# Tuning a minibinder against a Staphylococcaceae MPN domain

The target was an MPN domain-containing protein from the bacterial family Staphylococcaceae, and the sequence used may represent just one of its domains.

Target sequence: MIDIPLDIDKPRERLMIYGADKLTNQELLSLIIGTGVRDESVYQVSENLLNQVDNIKDLRYLTLQELTQVKGIGDKKAATMLAVIELAQRMHTHSLEQRIKIKSPQCVADLLMERMRYFTQEHFIVLMLNTKNYVIHEQTIFIGSLNASIVHPREIFREAIKRSAANIIVVHIGMKN

The binder was a 70-residue miniprotein.

Starting sequence: MTDEELMERARERAAERAERIAAEAPEPVELVVAEYRPRPGVAVVAVVASLNGGEFPPLGEEVRRYRVRR

The site centered on a target strand running from Ala166 to Met175. Flanking it were two helical patches, one around Pro153 and Phe157, the other around Pro105, Ala109 and Met113. The starting binder laid its second strand alongside the target's, joined by backbone hydrogen bonds, while its first helix reached across to form salt bridges with the target's Glu122 and Arg154.

All structures and outcomes here were computed, and none was measured in an experiment. A script chose the mutations, and each variant was built on the running best and compared with it.

## 1. Aspartate in place of Gly41

Aspartate in place of the binder's Gly41 left predicted binding about the same. This loop residue kept its backbone hydrogen bond to the target's Lys176 and now also rested against that lysine. An acid seems a natural partner for lysine, but no salt bridge appeared, and the binder's Met1 lost its own hydrogen bond to Lys176. The mutation was not kept.

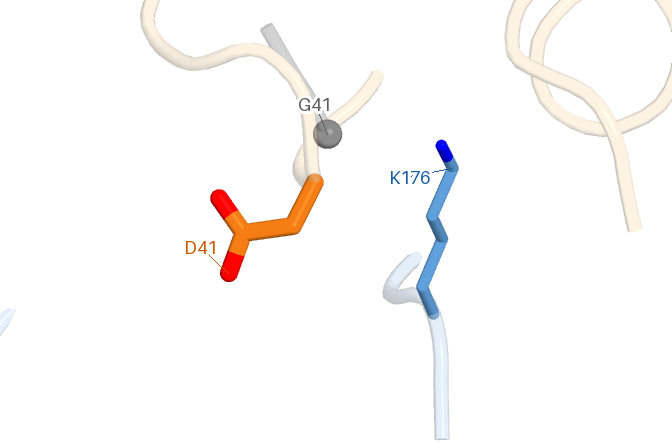
Aspartate in place of Gly41 near Lys176, with the old side chain in gray, the new one in orange and the target's residues in blue. Only one of the repeated predictions is pictured each time, with dashes for its possible hydrogen bonds; the text goes by what most predictions agree on, which may be fewer bonds.

## 2. Glutamine in place of Phe56

The calculation was indifferent to glutamine in place of Phe56. Both side chains only grazed the target's Asn133 from a binder loop. The aromatic ring had probably contributed little, making a polar replacement easy to accept. The starting design remained the running best.

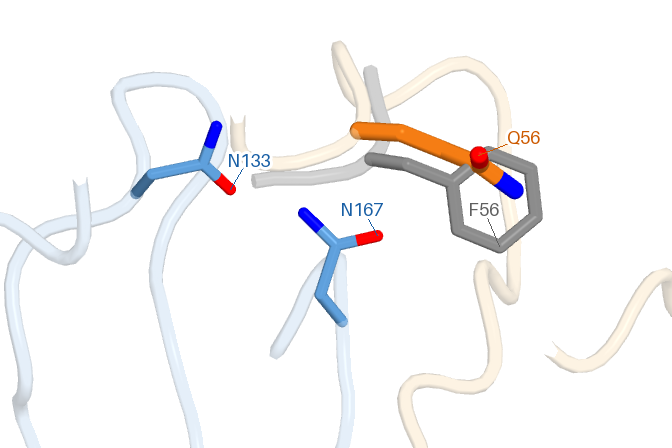
Glutamine in place of Phe56, with the target's Asn133 and Asn167.

## 3. Glutamate in place of Gly54

Glutamate in place of Gly54 made no real difference to predicted binding. The glycine had brushed the target's Ala166 and Asn167, whereas the glutamate found no lasting partner. Along the same binder loop, Phe56 gained contacts while Glu55, Pro57 and Pro58 each lost some, suggesting a loop with several comparable ways to settle. The variant was set aside.

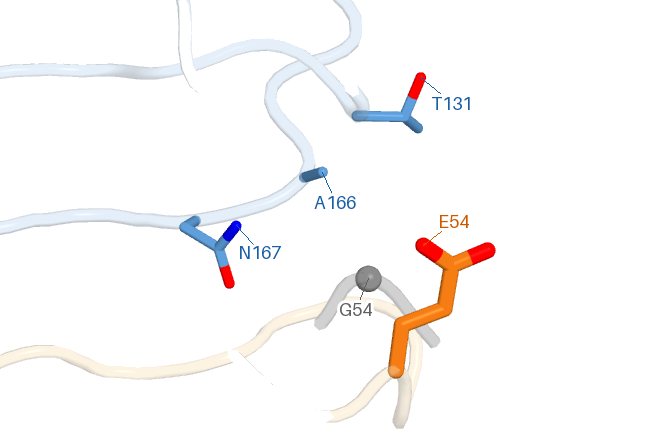
Glutamate in place of Gly54, with the target's Thr131, Ala166 and Asn167.

## 4. Methionine in place of Leu51 and tyrosine in place of Phe56

With methionine in place of Leu51 and tyrosine in place of Phe56, the binder was predicted to bind about as tightly as before. Leucine had leaned on the target's Phe157 and Ala166. The flexible methionine reached Phe157, Ala160 and Ile168, preserving the backbone hydrogen bond to Ala166. Tyrosine merely skimmed Asn133 and Asn167. Both swaps were chemically conservative, and neither was carried forward.

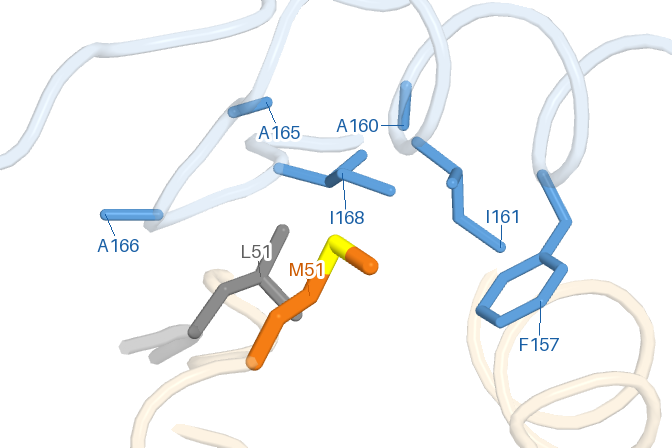
Methionine in place of Leu51, with the old binder laid onto the new pose and target residues including Phe157, Ala160, Ala166 and Ile168.

## 5. Phenylalanine in place of Ala25

Phenylalanine in place of Ala25 was predicted to improve binding greatly. From the loop just past the binder's first helix, alanine had touched only the target's Phe157. The new ring reached both Phe157 and Ile168, linking the target's helix to its strand, and plausibly covered hydrophobic surface that a methyl group could not.

The binder's helix also adjusted: Ile21 left Phe157 and Val170, Ala18 met Val170, and Arg20 met Pro153. This variant became the running best.

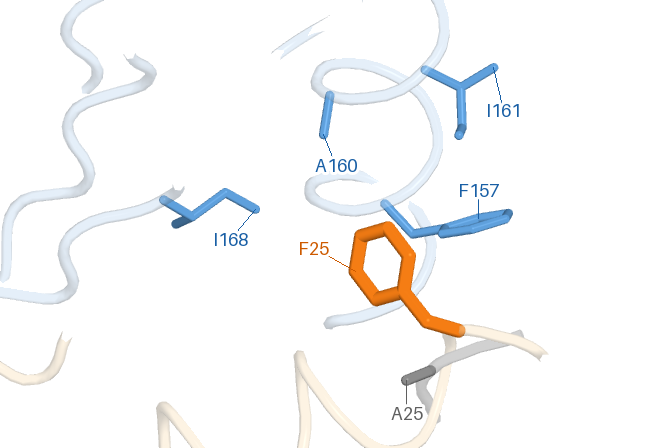
Phenylalanine in place of Ala25, with the target's Phe157, Ala160, Ile161 and Ile168.

## 6. Phenylalanine in place of Ile21

Phenylalanine in place of Ile21 was predicted to impair binding severely. The isoleucine, on the binder's first helix, had sat against the target's Pro153 and Ile156. The ring kept Ile156 but traded Pro153 for Ile168, while the binder's Phe25 lost Ile168 and Arg20 lost Pro153. The two phenylalanines may have been competing for the same space. Ile21 stayed.

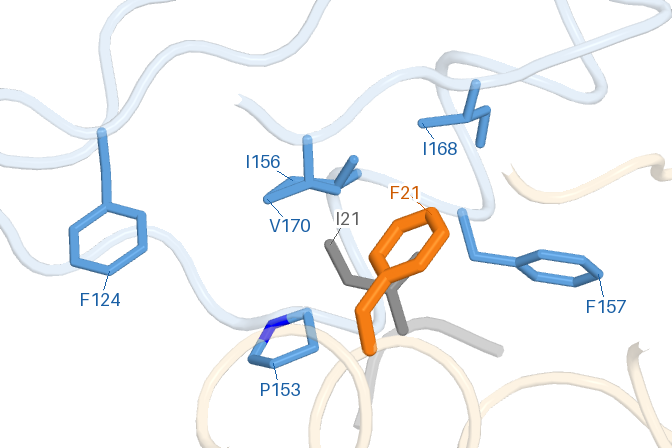
Phenylalanine in place of Ile21, with target residues including Pro153, Ile156, Phe157 and Ile168.

## 7. Phenylalanine in place of Ala18

The calculation strongly disfavored phenylalanine in place of Ala18. Both residues touched the target's Val170, so the much larger side chain found no additional partner. Some contacts formed elsewhere, but the binder's Arg20 came away from Pro153. One reading is that the helix lay too close to the target's strand here to accommodate a ring. The mutation was dropped.

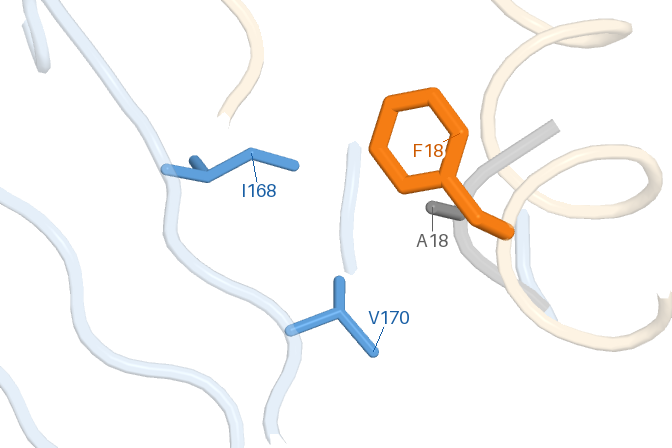
Phenylalanine in place of Ala18, with the target's Ile168 and Val170.

## 8. Glycine in place of Ala18

Glycine in place of Ala18 was neither favored nor disfavored by the calculation. Removing the methyl group reduced the contact with the target's Val170 to a light touch. Together with the phenylalanine result, this suggested that staying small mattered more here than the contact itself. The running best kept alanine.

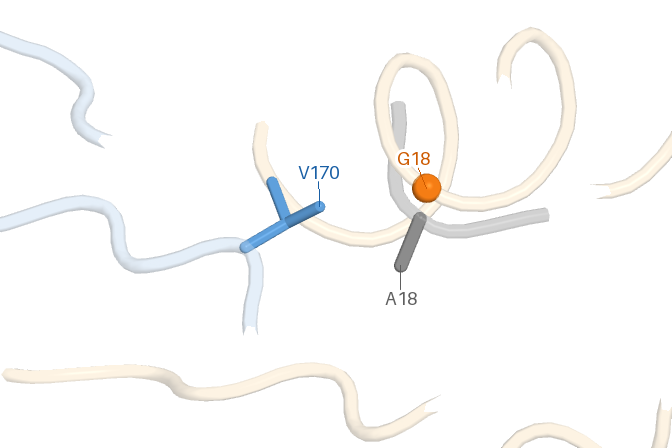
Glycine in place of Ala18, with the target's Val170.

## 9. Glutamine in place of Val45

With glutamine in place of Val45, the binder was predicted to bind far more weakly. This residue on the binder's second strand kept its backbone hydrogen bond to the target's His172, and the longer side chain now pressed against that histidine. Meanwhile, the binder's Arg13 lost His172 and Arg20 lost Pro153. Glutamine may have crowded the helix, and it also lacks valine's strong preference for strands. Valine was retained.

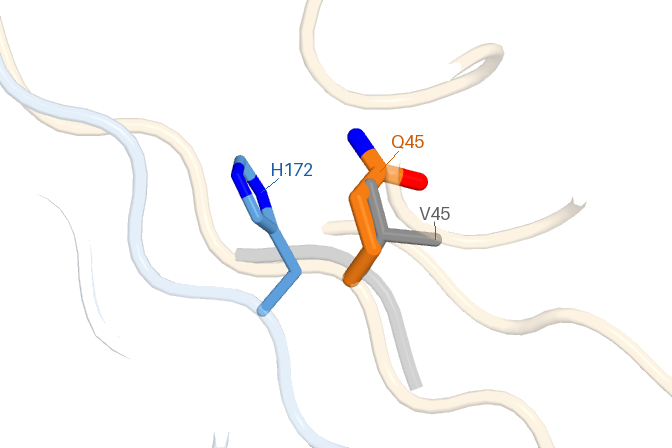
Glutamine in place of Val45, with the target's His172.

## 10. Leucine in place of Ala49

Leucine in place of Ala49 was predicted to improve binding. Like alanine, it made a backbone hydrogen bond from the binder's second strand to the target's Ile168. Next door, the binder's Val48 gained contact with Asn167, while Glu55 lost a hydrogen bond to Asn133. These changes did not clearly explain the gain, although a larger nonpolar side chain could suit the surroundings of Ile168. Leu49 joined Phe25 in the running best.

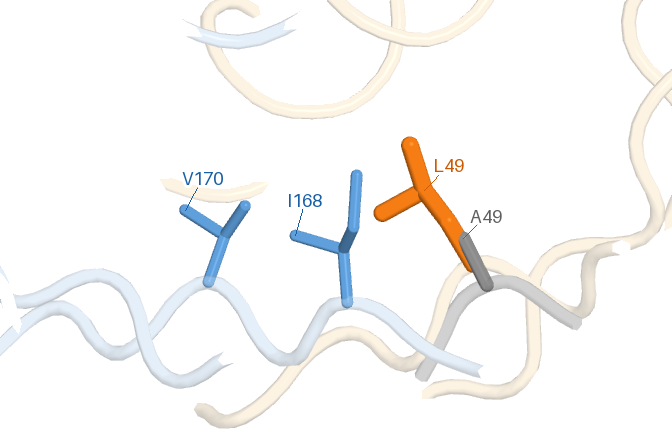
Leucine in place of Ala49, with the target's Ile168 and Val170.

## 11. Aspartate in place of Gly41

On this updated background, aspartate in place of Gly41 again left predicted binding essentially unchanged. It added contact with the target's Lys176 to the existing backbone hydrogen bond, and the binder's Met1 again let go of that lysine. Farther away, the binder's Asn52 gained hydrogen bonds to Ala165 and Ala166, without evident benefit. The running best stood.

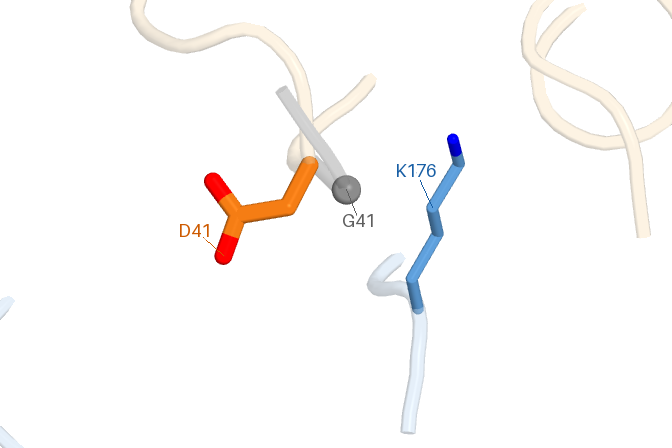
Aspartate in place of Gly41, with the target's Lys176.

## 12. Tryptophan in place of Thr2

Tryptophan in place of Thr2 had little effect on predicted binding. At the binder's N-terminus, threonine had hardly reached the target's Lys176, whereas the broad indole ring lay against it. The binder's Met1 lost its hydrogen bond to the same lysine. Contacts between chain ends, which tend to be mobile, may count for little. The mutation was not adopted.

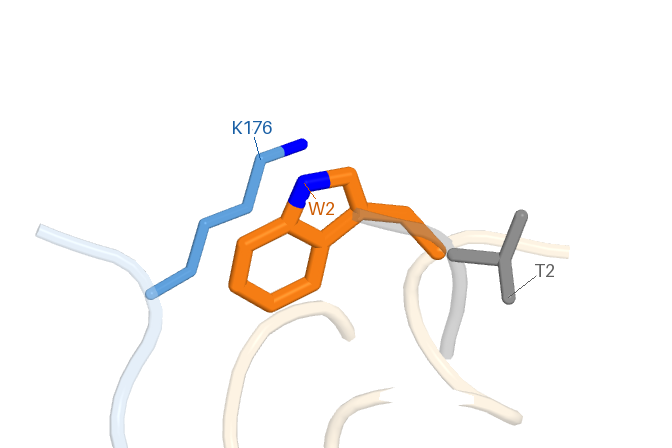
Tryptophan in place of Thr2, with the target's Lys176.

## 13. Valine in place of Pro57

The binder was predicted to bind about equally well with valine in place of Pro57. Proline had nestled against the target's Ile102, Leu129 and Asn133, while valine made no persistent contact. That loss apparently cost little, another hint that this binder loop was peripheral. Proline remained in the running best.

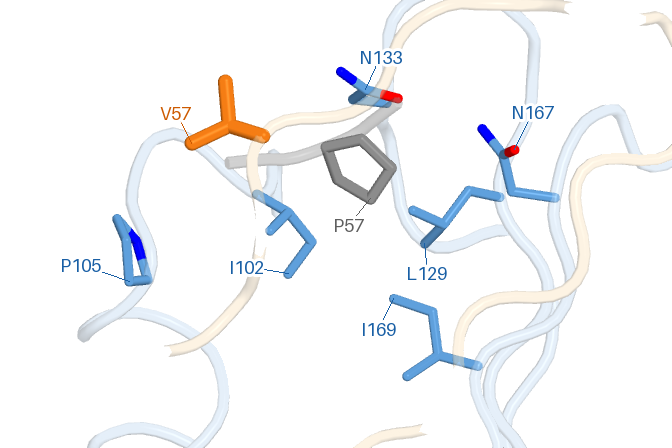
Valine in place of Pro57, with target residues including Ile102, Leu129 and Asn133.

## 14. Glutamate in place of Ile21

Glutamate in place of Ile21 came out about even in the calculation. It preserved the contacts with the target's Pro153 and Ile156, presumably through its methylene groups. The binder's Arg17 also reached Ile141 and Pro153 and hydrogen-bonded to the backbone of Val151. Since a charge was tolerated where phenylalanine was not, shape probably mattered more than hydrophobicity at this position. The variant was not taken forward.

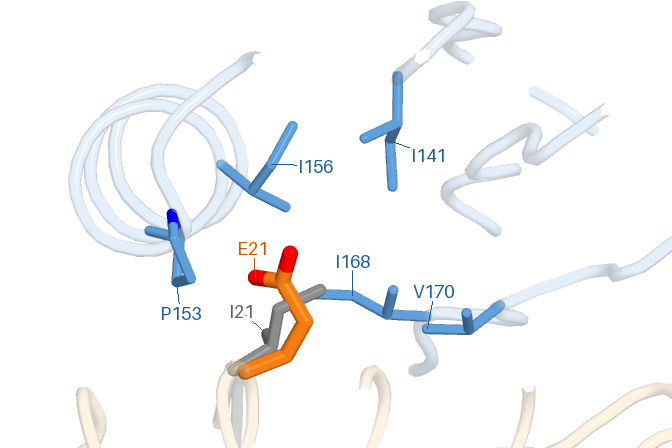
Glutamate in place of Ile21, with target residues including Ile141, Pro153 and Ile156.

## 15. Aspartate in place of Gly41 and leucine in place of Val44

Aspartate in place of Gly41, combined with leucine in place of Val44, was favored by the calculation. Aspartate met the target's Lys176 as before. On the binder's second strand, valine had touched only Ile173, but leucine extended to Val108, Ala109 and Val171 as well.

Aspartate alone had been neutral on this same background, which pointed to leucine as the source of the gain, though leucine was never tried without it. Its extra length likely filled a hydrophobic recess between the target's helix and strand. Both mutations entered the running best.

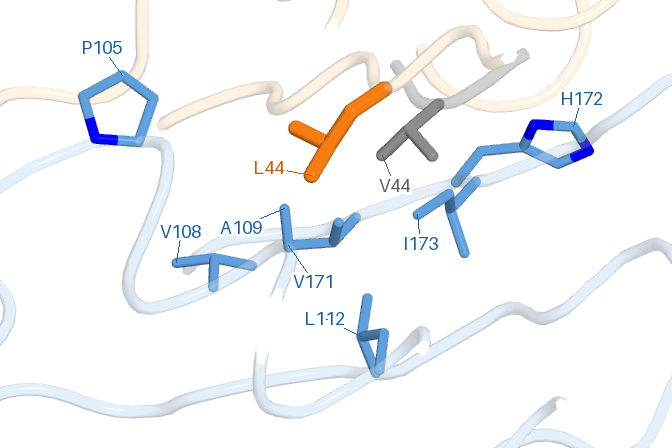
Leucine in place of Val44, with target residues including Val108, Ala109, Val171 and Ile173.

## 16. Leucine in place of Pro38 and isoleucine in place of Val47

Leucine in place of Pro38, together with isoleucine in place of Val47, was predicted to impair binding. In the binder loop, leucine kept proline's contact with the target's Ala109 but exchanged Met113 for Met116. On the strand, isoleucine preserved the backbone hydrogen bond to Val170. Elsewhere, the binder's Leu44 lost Val108, Val42 lost Ile173 and Ala10 lost His172. Either a less rigid loop or a bulkier strand residue could have disturbed the fit, and the two could not be separated. Neither was kept.

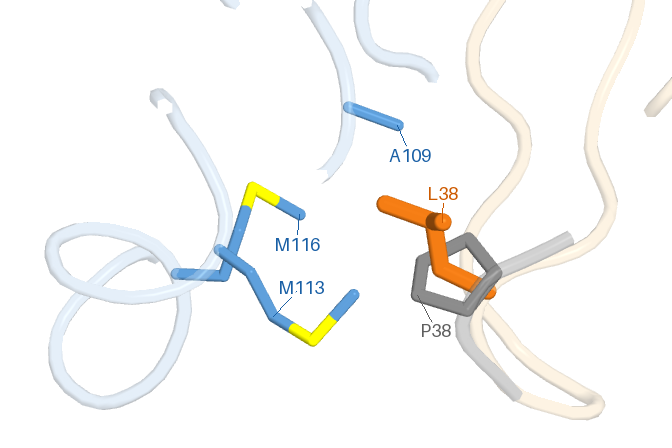
Leucine in place of Pro38, with the old binder laid onto the new pose and the target's Ala109, Met113 and Met116.

## 17. Arginine in place of Ala43

Predicted binding held steady with arginine in place of Ala43. This strand residue retained its backbone hydrogen bond to the target's Gly174 and added a hydrogen bond to the backbone of Met175. However, the binder's Leu6 lost contact with both residues, and Arg13 lost His172, so gains and losses may have canceled. The running best was unchanged.

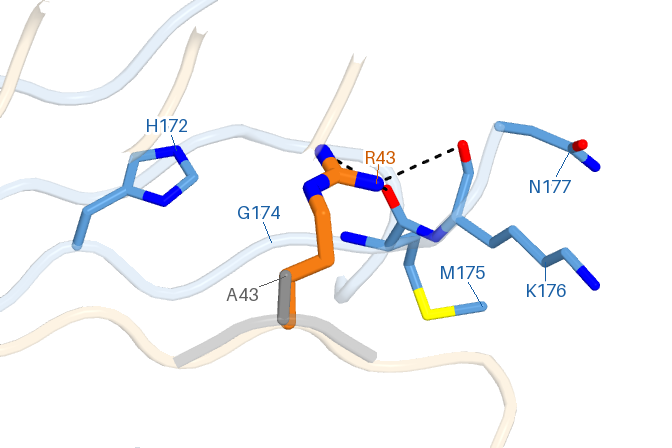
Arginine in place of Ala43, with target residues including His172, Gly174 and Met175.

## What this target wants from a binder

The best design overall was variant 15, carrying Phe25, Asp41, Leu44 and Leu49. It was predicted to bind far more tightly than the starting design, and its interface was modeled with confidence.

Final sequence: MTDEELMERARERAAERAERIAAEFPEPVELVVAEYRPRPDVALVAVVLSLNGGEFPPLGEEVRRYRVRR

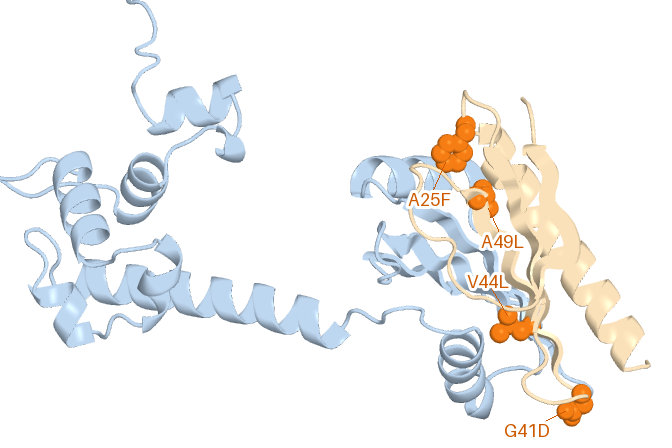
The whole final complex, with the target in pale blue, the binder in pale orange and the side chains that differ from the start as orange spheres.

The predictions favored a binder built around strand pairing, with the backbone of binder positions 41, 43, 45, 47, 49 and 51 bonded along the target from Lys176 to Ala166. Across that strand, the binder's helix held salt bridges from Arg13 to the target's Glu122 and from Glu24 to Arg154, although neither was tested by mutation.

The predicted gains came with larger hydrophobic side chains where there seemed to be room. The calculation favored an aromatic ring at binder position 25, spanning the target's Phe157 and Ile168, and leucine at 44, reaching Val108, Ala109, Val171 and Ile173. It also favored leucine at 49, which lay against Ile168 in the final model.

Elsewhere, the predictions called for restraint: a small residue at binder position 18, a side chain slimmer than phenylalanine at 21, and valine over glutamine at 45. They also argued against changing Pro38 and Val47 together to leucine and isoleucine. Extra contacts with the target's Lys176 and mutations in the binder's loop from 54 to 57 offered little by themselves. What the predictions favored most was covering the hydrophobic surface on either side of the paired strands without crowding the binder's helix.